# Tuning a nanobody against a DUF3168 protein

The target is a DUF3168 domain-containing protein from Coriobacteriia, or possibly one domain of it.

Target sequence: MRLNAQAVVRAHLAAELPDAEVGVKVPNPRPPSFVLVQREGGSMKDAYRDGPGIGVTCWGQTEAKAYDLAERASRAMLSLERVPGVASVAEEALRSDPDPEDSSPRWYGSYTLVTYQINS

Starting nanobody: QVQLVESGGGSVQAGGSLRLSCAASGSISSFALMAWFRQAPGKGREGVAVISSNGYYADAVKGRFTISQDNAKNTLYLQMNSLKPEDTAMYYCAAVRDLGEGVPGLSPSSYDYWGQGTQVTVSS

Co-folded model of the target and the binder:
């Protein structure tokens, strides 16, 4: 069975970023510090491993606060190798990504994981 | 049926140190998150420190307080240095087995299990 990488990442980031709400959907109203975790594709690498792509979007009240949250999220993402079922994490991008709705400060990180199947 | 029991509170003069302990009746590795909260008179419970890879701290205590744990002893610790009168409060240990969506780990609403608290009093 394929590991639910989105759920695993959300839970990990929620524990590592206690100053922010971390979710898989943006609530209305959006909290001032919020982290969105979404699976952005990826496919099985072989019978034992999956290769999910994960996007992490961080909002803050200012550009500096959004960047600080995104930087801490990046470090938390790279520590996912310590989580059962996650073999590796690579950061593909980290960029400024102002909210298209209202130009609110936000930063986006793109990650590729290698995960093991849940058959143990 | 998890029990959390705090100890190590007491009275100390400003500039002093205390170490709080929170003993758990079950394995603390079964919790997704543990934290210290405090409640001063006339205020709500506020997050002080959350056990994460490097520890996360409220701004008011950064650089002065250190959260840590010992899984073999099933104990969470809070080392409090350079104590100030505004640190006077009842200190609570809190834990949750599964992190839900909706609220941050510094929010009391994220935690299901609570100790009875230990009083810390810091005099001028």
């Amino acid at each position: 069975m394929r590991l639910n990488a989105q759920a695993v990442v959300r839970a990990h980031l929620a524990a590592e970023l206690p100053d922010a709400e971390v979710g898989v959907k943006v609530p209305n109203p959006r909290p001032p510090s919020f982290v969105l975790v979404q699976r952005e594709g990826g496919s099985m690498k072989d019978a034992y491993r999956d290769g999910p792509g994960i996007g992490v979007t961080c909002w803050g009240q200012t550009e500096a606060k959004a960047y600080d949250l995104a930087e801490r999220a990046s470090r938390a993402m790279l520590s996912l190798e310590r989580v059962p079922g996650v073999a590796s994490v690579a950061e593909e991008a980290l960029r400024s990504d102002p909210d298209p709705e209202d130009s609110s400060p936000r930063w986006y990180g793109s990650y590729t994981l290698v995960t093991y199947q849940i058959n143990s | 049926q998890v029990q959390l029991v705090e100890s190590g509170g007491g009275s100390v003069q400003a500039g002093g140190s205390l170490r709080l302990s929170c003993a758990a009746s079950g394995s603390i590795s079964s919790f997704a998150l543990m934290a210290w909260f405090r409640q001063a008179p006339g205020k709500g419970r506020e997050g002080v420190a959350v056990i994460s890879s490097n520890g996360y701290y409220a701004d008011a205590v950064k650089g002065r307080f250190t959260i840590s744990q010992d899984n073999a002893k099933n104990t969470l610790y809070l080392q409090m240095n350079s104590l100030k009168p505004e640190d006077t409060a009842m200190y609570y240990c809190a834990a949750v087995r599964d992190l839900g969506e909706g609220v941050p780990g510094l929010s009391p609403s994220s935690y299901d299990y609570w100790g009875q608290g230990t009083q810390v009093t810091v005099s001028s």

The site runs along a target helix from Arg10 to Glu16, through a loop carrying Pro18, Asp19 and Ala20, and into a strand at Glu21. Numbering is sequential along each chain, with no antibody scheme, and every substitution is in the nanobody. All structures and binding effects here are computed, not measured, and may be mistaken.

Each round is compared with the baseline, the best design so far, which changes only where stated.

## Gly102Arg

Gly102, in CDR3, only grazes the target's Glu21. Is binding preserved with arginine there?

No, predicted binding falls sharply, and no reliable pose emerges. Despite the opposite charge nearby, the loop may need glycine's small size or flexibility.

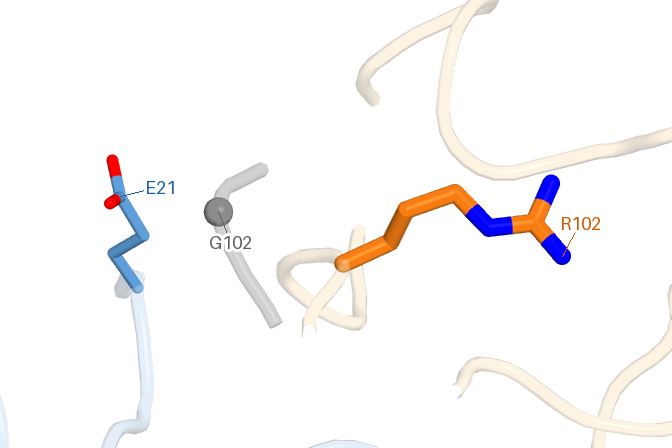
Gly102Arg overlaid on the earlier pose near Glu21, with the old side chain gray, the new one orange and target residues blue. These views use one predicted model apiece and draw its polar contacts as dashes; a bond that most other predictions lack is treated as absent in the text.

## Gly102Asp

Good or bad for binding: aspartate in place of that same glycine beside the target's Glu21?

Very bad, the prediction says, again without a dependable pose. Since both charges fare poorly, losing glycine is the likelier problem.

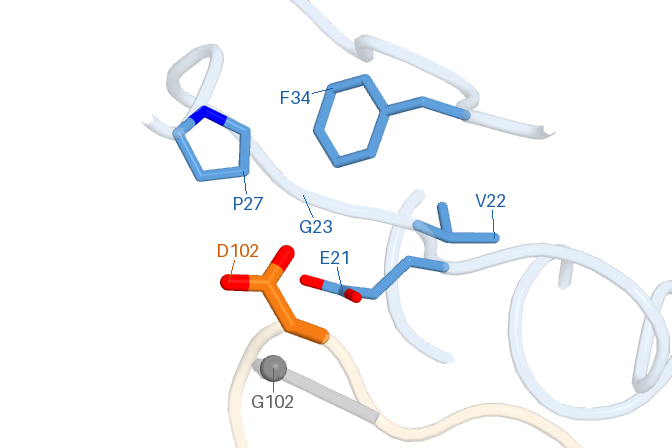
Gly102Asp overlaid on the earlier pose, with the target's Glu21, Val22 and Gly23.

## Leu99Val

Leu99, in CDR3, packs against the target's Ala14 and Ala15 and hydrogen-bonds to Arg10 through its backbone. What does valine do to affinity?

It raises predicted affinity, and this becomes the baseline. Valine keeps those contacts, while CDR2 gains hydrogen bonds: Ser52 to the target's Glu16 and Ala15 backbone, and Tyr56 to Asp19. The benefit may therefore be indirect.

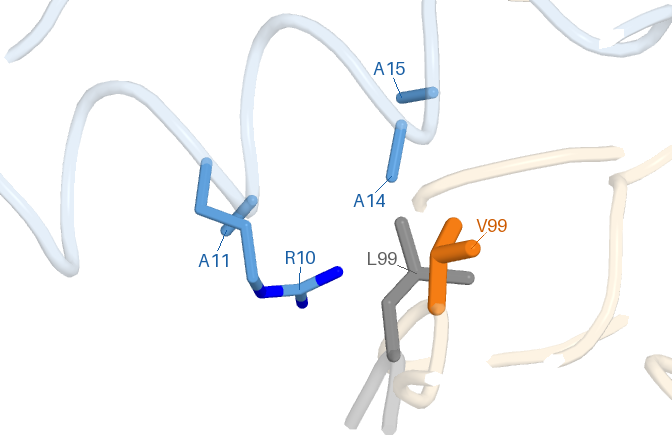
Leu99Val with the target's Arg10, Ala11, Ala14 and Ala15.

## Tyr56Phe + Gly105Tyr

Tyr56 rests on the target's Pro18 and Asp19 and hydrogen-bonds to the latter. Gly105, in CDR3, makes a backbone-to-backbone hydrogen bond with Pro18. Does binding survive both substitutions?

No, modelled binding drops steeply, leaving no trustworthy pose. The lost hydroxyl or the bulk replacing glycine could be responsible.

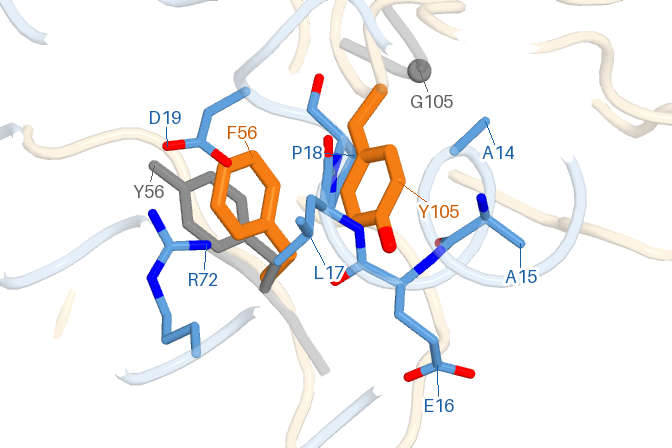
Tyr56Phe + Gly105Tyr overlaid on the earlier pose, with the target's Pro18, Asp19 and Arg72.

## Tyr56Asn

Good or bad for binding: asparagine replacing the tyrosine that lies on the target's Pro18 and Asp19?

Predicted to be very bad, with no convincing pose. Asparagine can form hydrogen bonds, but probably lacks the reach and flat surface to cover the proline.

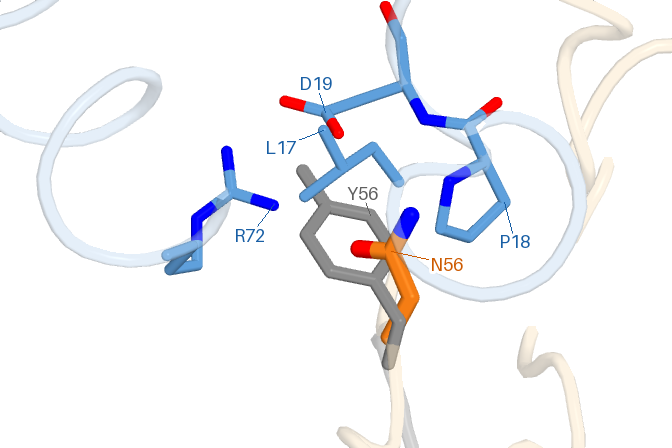
Tyr56Asn overlaid on the earlier pose, with the target's Pro18, Asp19 and Arg72.

## Ser52Ala + Val99Phe

Ser52 touches the target's Ala15 and hydrogen-bonds to its backbone and to Glu16. Val99 contacts Arg10, Ala14 and Ala15. What does this pair do to affinity?

It greatly lowers predicted affinity, and the pose becomes uncertain. Alanine removes a hydroxyl and phenylalanine may crowd the helix, but their effects cannot be separated.

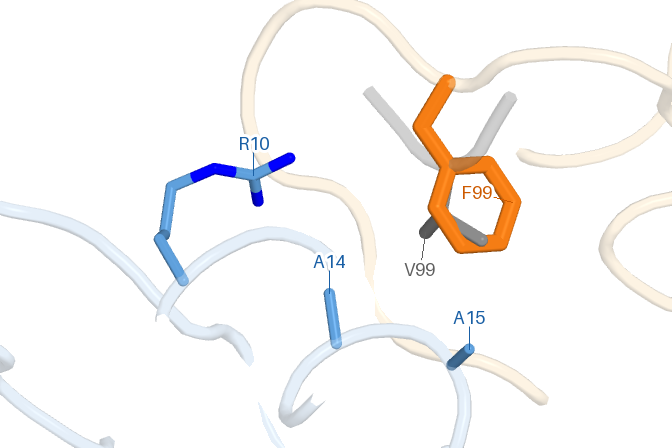
Val99Phe overlaid on the earlier pose, with the target's Arg10, Ala14 and Ala15.

## Ser52Trp + Gly100Lys

Ser52 sits against the target's Ala15 and Glu16, while Gly100, in CDR3, brushes Arg10. Is binding preserved in this variant?

No, it is predicted to be much weaker, with no settled pose. Tryptophan may not fit, or lysine may repel Arg10.

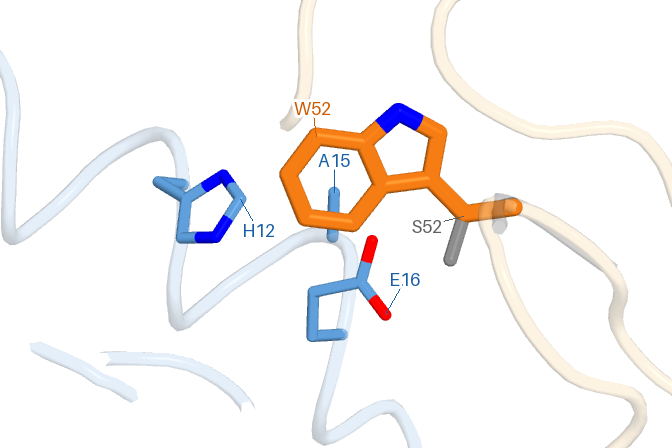
Ser52Trp overlaid on the earlier pose, with the target's His12, Ala15 and Glu16.

## Pro104Ile

Pro104, in CDR3, leans on the target's Ala20. Is isoleucine good or bad for binding?

Good, according to the prediction, and it joins the baseline. Isoleucine reaches the target's Glu21 as well as Ala20, although the nanobody's Glu101 stops packing against Arg10. A branched hydrophobic side chain may cover the start of the strand better than proline's ring.

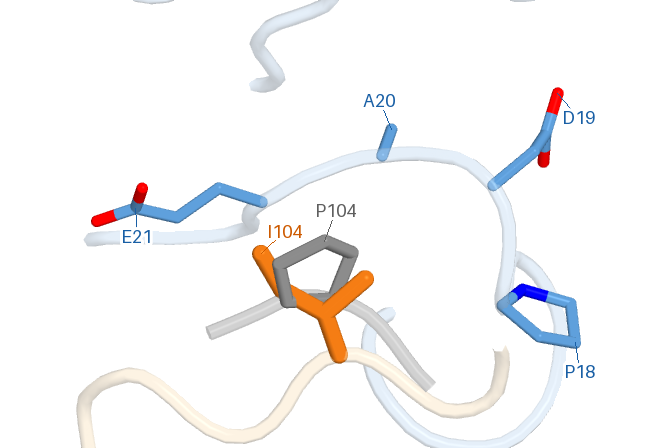
Pro104Ile with the target's Pro18, Asp19, Ala20 and Glu21.

## Val99Tyr

Val99 covers the target's Ala14 and Ala15, with its backbone bonded to Arg10. What does tyrosine do to affinity?

It lowers computed affinity severely, and no reliable pose is found. Alanines let a partner approach the helix closely, probably leaving too little room for a rigid ring.

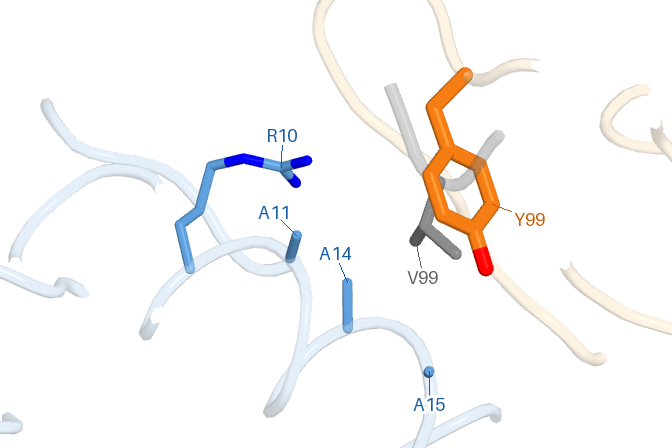
Val99Tyr overlaid on the earlier pose, with the target's Arg10, Ala11, Ala14 and Ala15.

## Asn54Thr + Leu106Arg

Asn54, in CDR2, grazes the target's Glu16. Leu106, in CDR3, packs against Pro18 and Asp19 and shares a backbone hydrogen bond with Pro18. Is binding preserved?

No, predicted binding is greatly reduced. The pose shifts, Thr54 has no stable contact, and Arg106 keeps only the packing on Pro18. Ser52 loses its Ala15 packing and Glu16 hydrogen bond, and Glu101 loses its salt bridge to the target's Arg10. Either substitution could have unseated the nanobody.

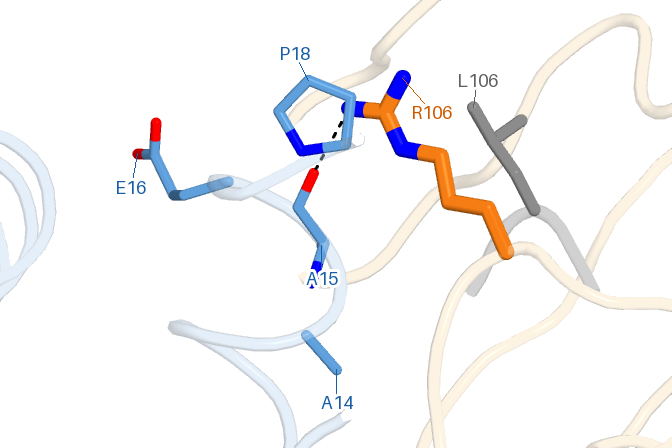
Leu106Arg with the target's Ala15, Glu16 and Pro18, the old binder overlaid on the new pose.

## Gly105Phe

Gly105 meets the target's Pro18 backbone to backbone. Good or bad for binding: phenylalanine here?

Very bad in the prediction, which yields no dependable pose. So close an approach probably leaves no space for a side chain.

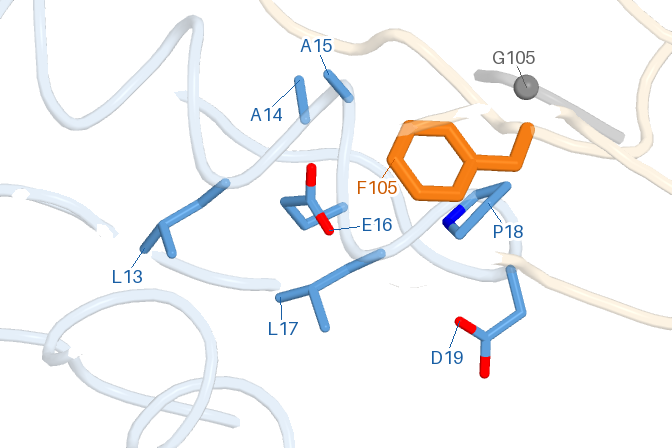
Gly105Phe overlaid on the earlier pose, with the target's Leu17, Pro18 and Asp19.

## Ile104Val

Ile104 lies against the target's Ala20 and Glu21. What does valine do to affinity?

It leaves predicted affinity about the same, so isoleucine stays. Valine touches both residues too, suggesting that isoleucine's extra carbon adds little.

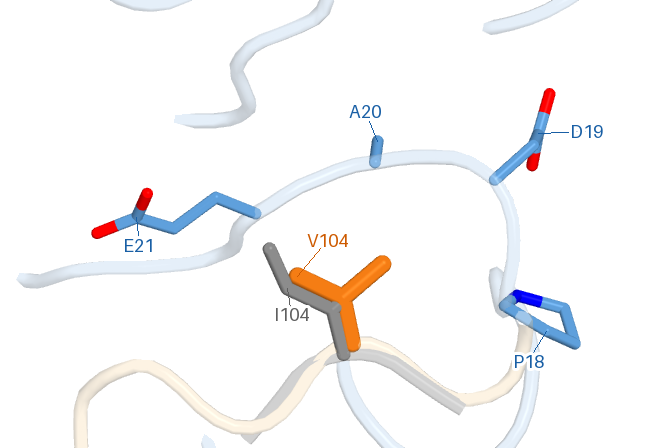
Ile104Val with the target's Pro18, Asp19, Ala20 and Glu21.

## Asn54Phe

Asn54 makes only glancing contact with the target's Glu16. Is binding preserved with phenylalanine?

No, modelled binding is far weaker, with no credible pose. So faint a contact does not explain the loss, though asparagine may help shape CDR2.

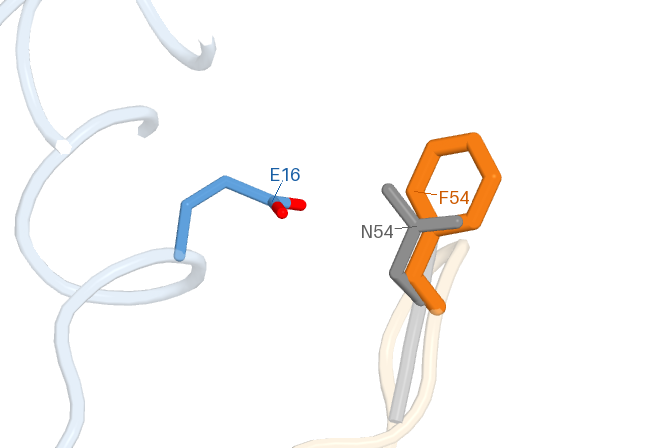
Asn54Phe overlaid on the earlier pose, with the target's Glu16.

## Asn54His + Tyr56His

Asn54 skims the target's Glu16, and Tyr56 covers Pro18 and Asp19. Are histidines at both positions good or bad for binding?

Very bad, as computed. Both hydrogen-bond to Glu16 in a shifted pose, with His56 packing against Ala15 and Glu16. The nanobody's Val50 moves from Pro18 to Ala15, and Val99 gains packing on Arg10 and Ala11, but Ser52 loses Ala15 packing and Ser53 its backbone bond to Glu16. The new contacts apparently cannot make up for the old.

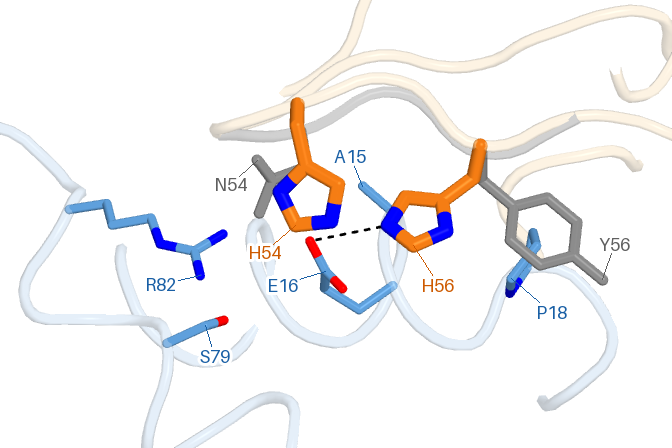
Asn54His + Tyr56His with the target's Ala15, Glu16 and Pro18, the old binder overlaid on the new pose.

## Ser52Thr + Val99Met

Ser52 hydrogen-bonds to the target's Ala15 and Glu16, while Val99 contacts Arg10, Ala14 and Ala15. What does this pair do to affinity?

It raises predicted affinity, and both enter the baseline. Thr52 trades the hydrogen bonds for packing on Glu16 and Pro18. Met99 keeps valine's contacts and adds the target's Ala11, and Glu101 packs against Arg10 again. Broader nonpolar contact may explain the gain, though neither substitution can be credited alone.

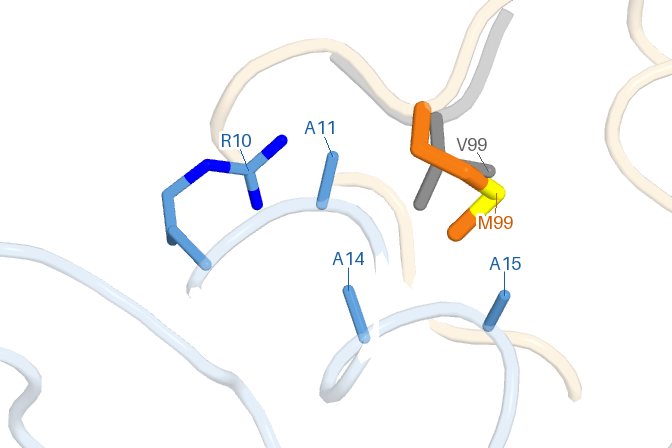
Val99Met with the target's Arg10, Ala11, Ala14 and Ala15.

## Gly105Asp

Gly105 now touches the target's Pro18 only lightly. Is binding preserved with aspartate?

No, predicted binding collapses, with no reliable pose. Repulsion from the target's Asp19 may contribute, but phenylalanine's similar result points to a need for glycine itself.

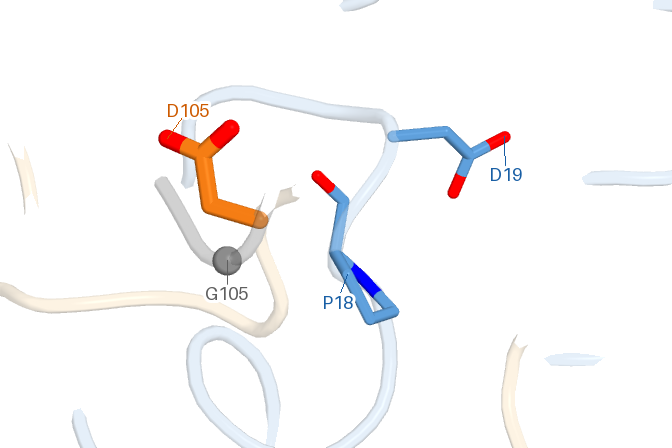
Gly105Asp overlaid on the earlier pose, with the target's Pro18 and Asp19.

## Leu106Trp

Leu106 packs against the target's Pro18 and Asp19, its backbone bonded to Pro18. Good or bad for binding: tryptophan?

Neither, by prediction, so leucine stays. Tryptophan loses the Asp19 contact but keeps both interactions with Pro18, which may be the ones that matter.

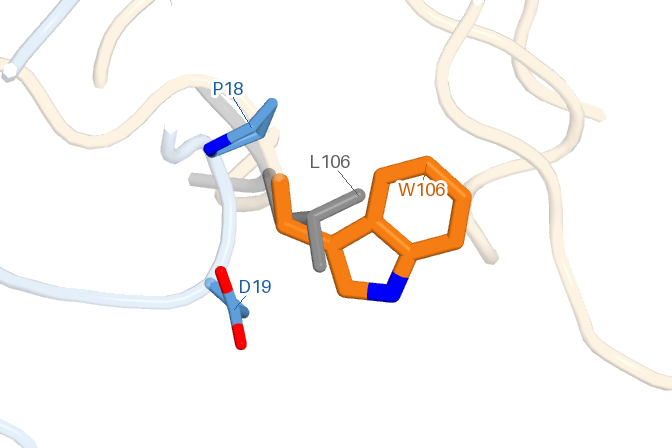
Leu106Trp with the target's Pro18 and Asp19.

## What this target wants

The best design carries Ser52Thr + Leu99Met + Pro104Ile. It is predicted to bind far better than the starting nanobody, with a confidently modelled interface.

Final nanobody: QVQLVESGGGSVQAGGSLRLSCAASGSISSFALMAWFRQAPGKGREGVAVITSNGYYADAVKGRFTISQDNAKNTLYLQMNSLKPEDTAMYYCAAVRDMGEGVIGLSPSSYDYWGQGTQVTVSS

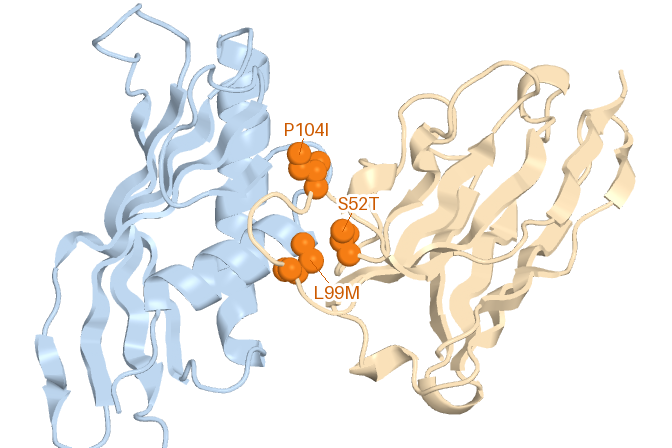
The final complex, with the target pale blue, the nanobody pale orange and side chains that differ from the start as orange spheres.

Along the target's helix, the predictions favor a nonaromatic hydrophobic side chain at nanobody position 99, covering Ala14 and Ala15. The nanobody's Leu33 also touches Ala15, Glu101 forms a salt bridge with Arg10, and Ser53 hydrogen-bonds to Glu16, though none of those three was varied.

The target's Pro18 is surrounded by the nanobody's Val50, Thr52, Tyr56 and Leu106. Here the predictions favor small serine or threonine at 52, tyrosine at 56, and leucine or tryptophan at 106 with its backbone hydrogen bond intact. At 104, branched isoleucine or valine suits the target's Ala20 and Glu21.

The predictions argue against aromatic rings at 99 and against replacing Gly102, Gly105 or Asn54. Those three hardly touch the target in the final design, yet every variant that altered one was predicted to bind far worse.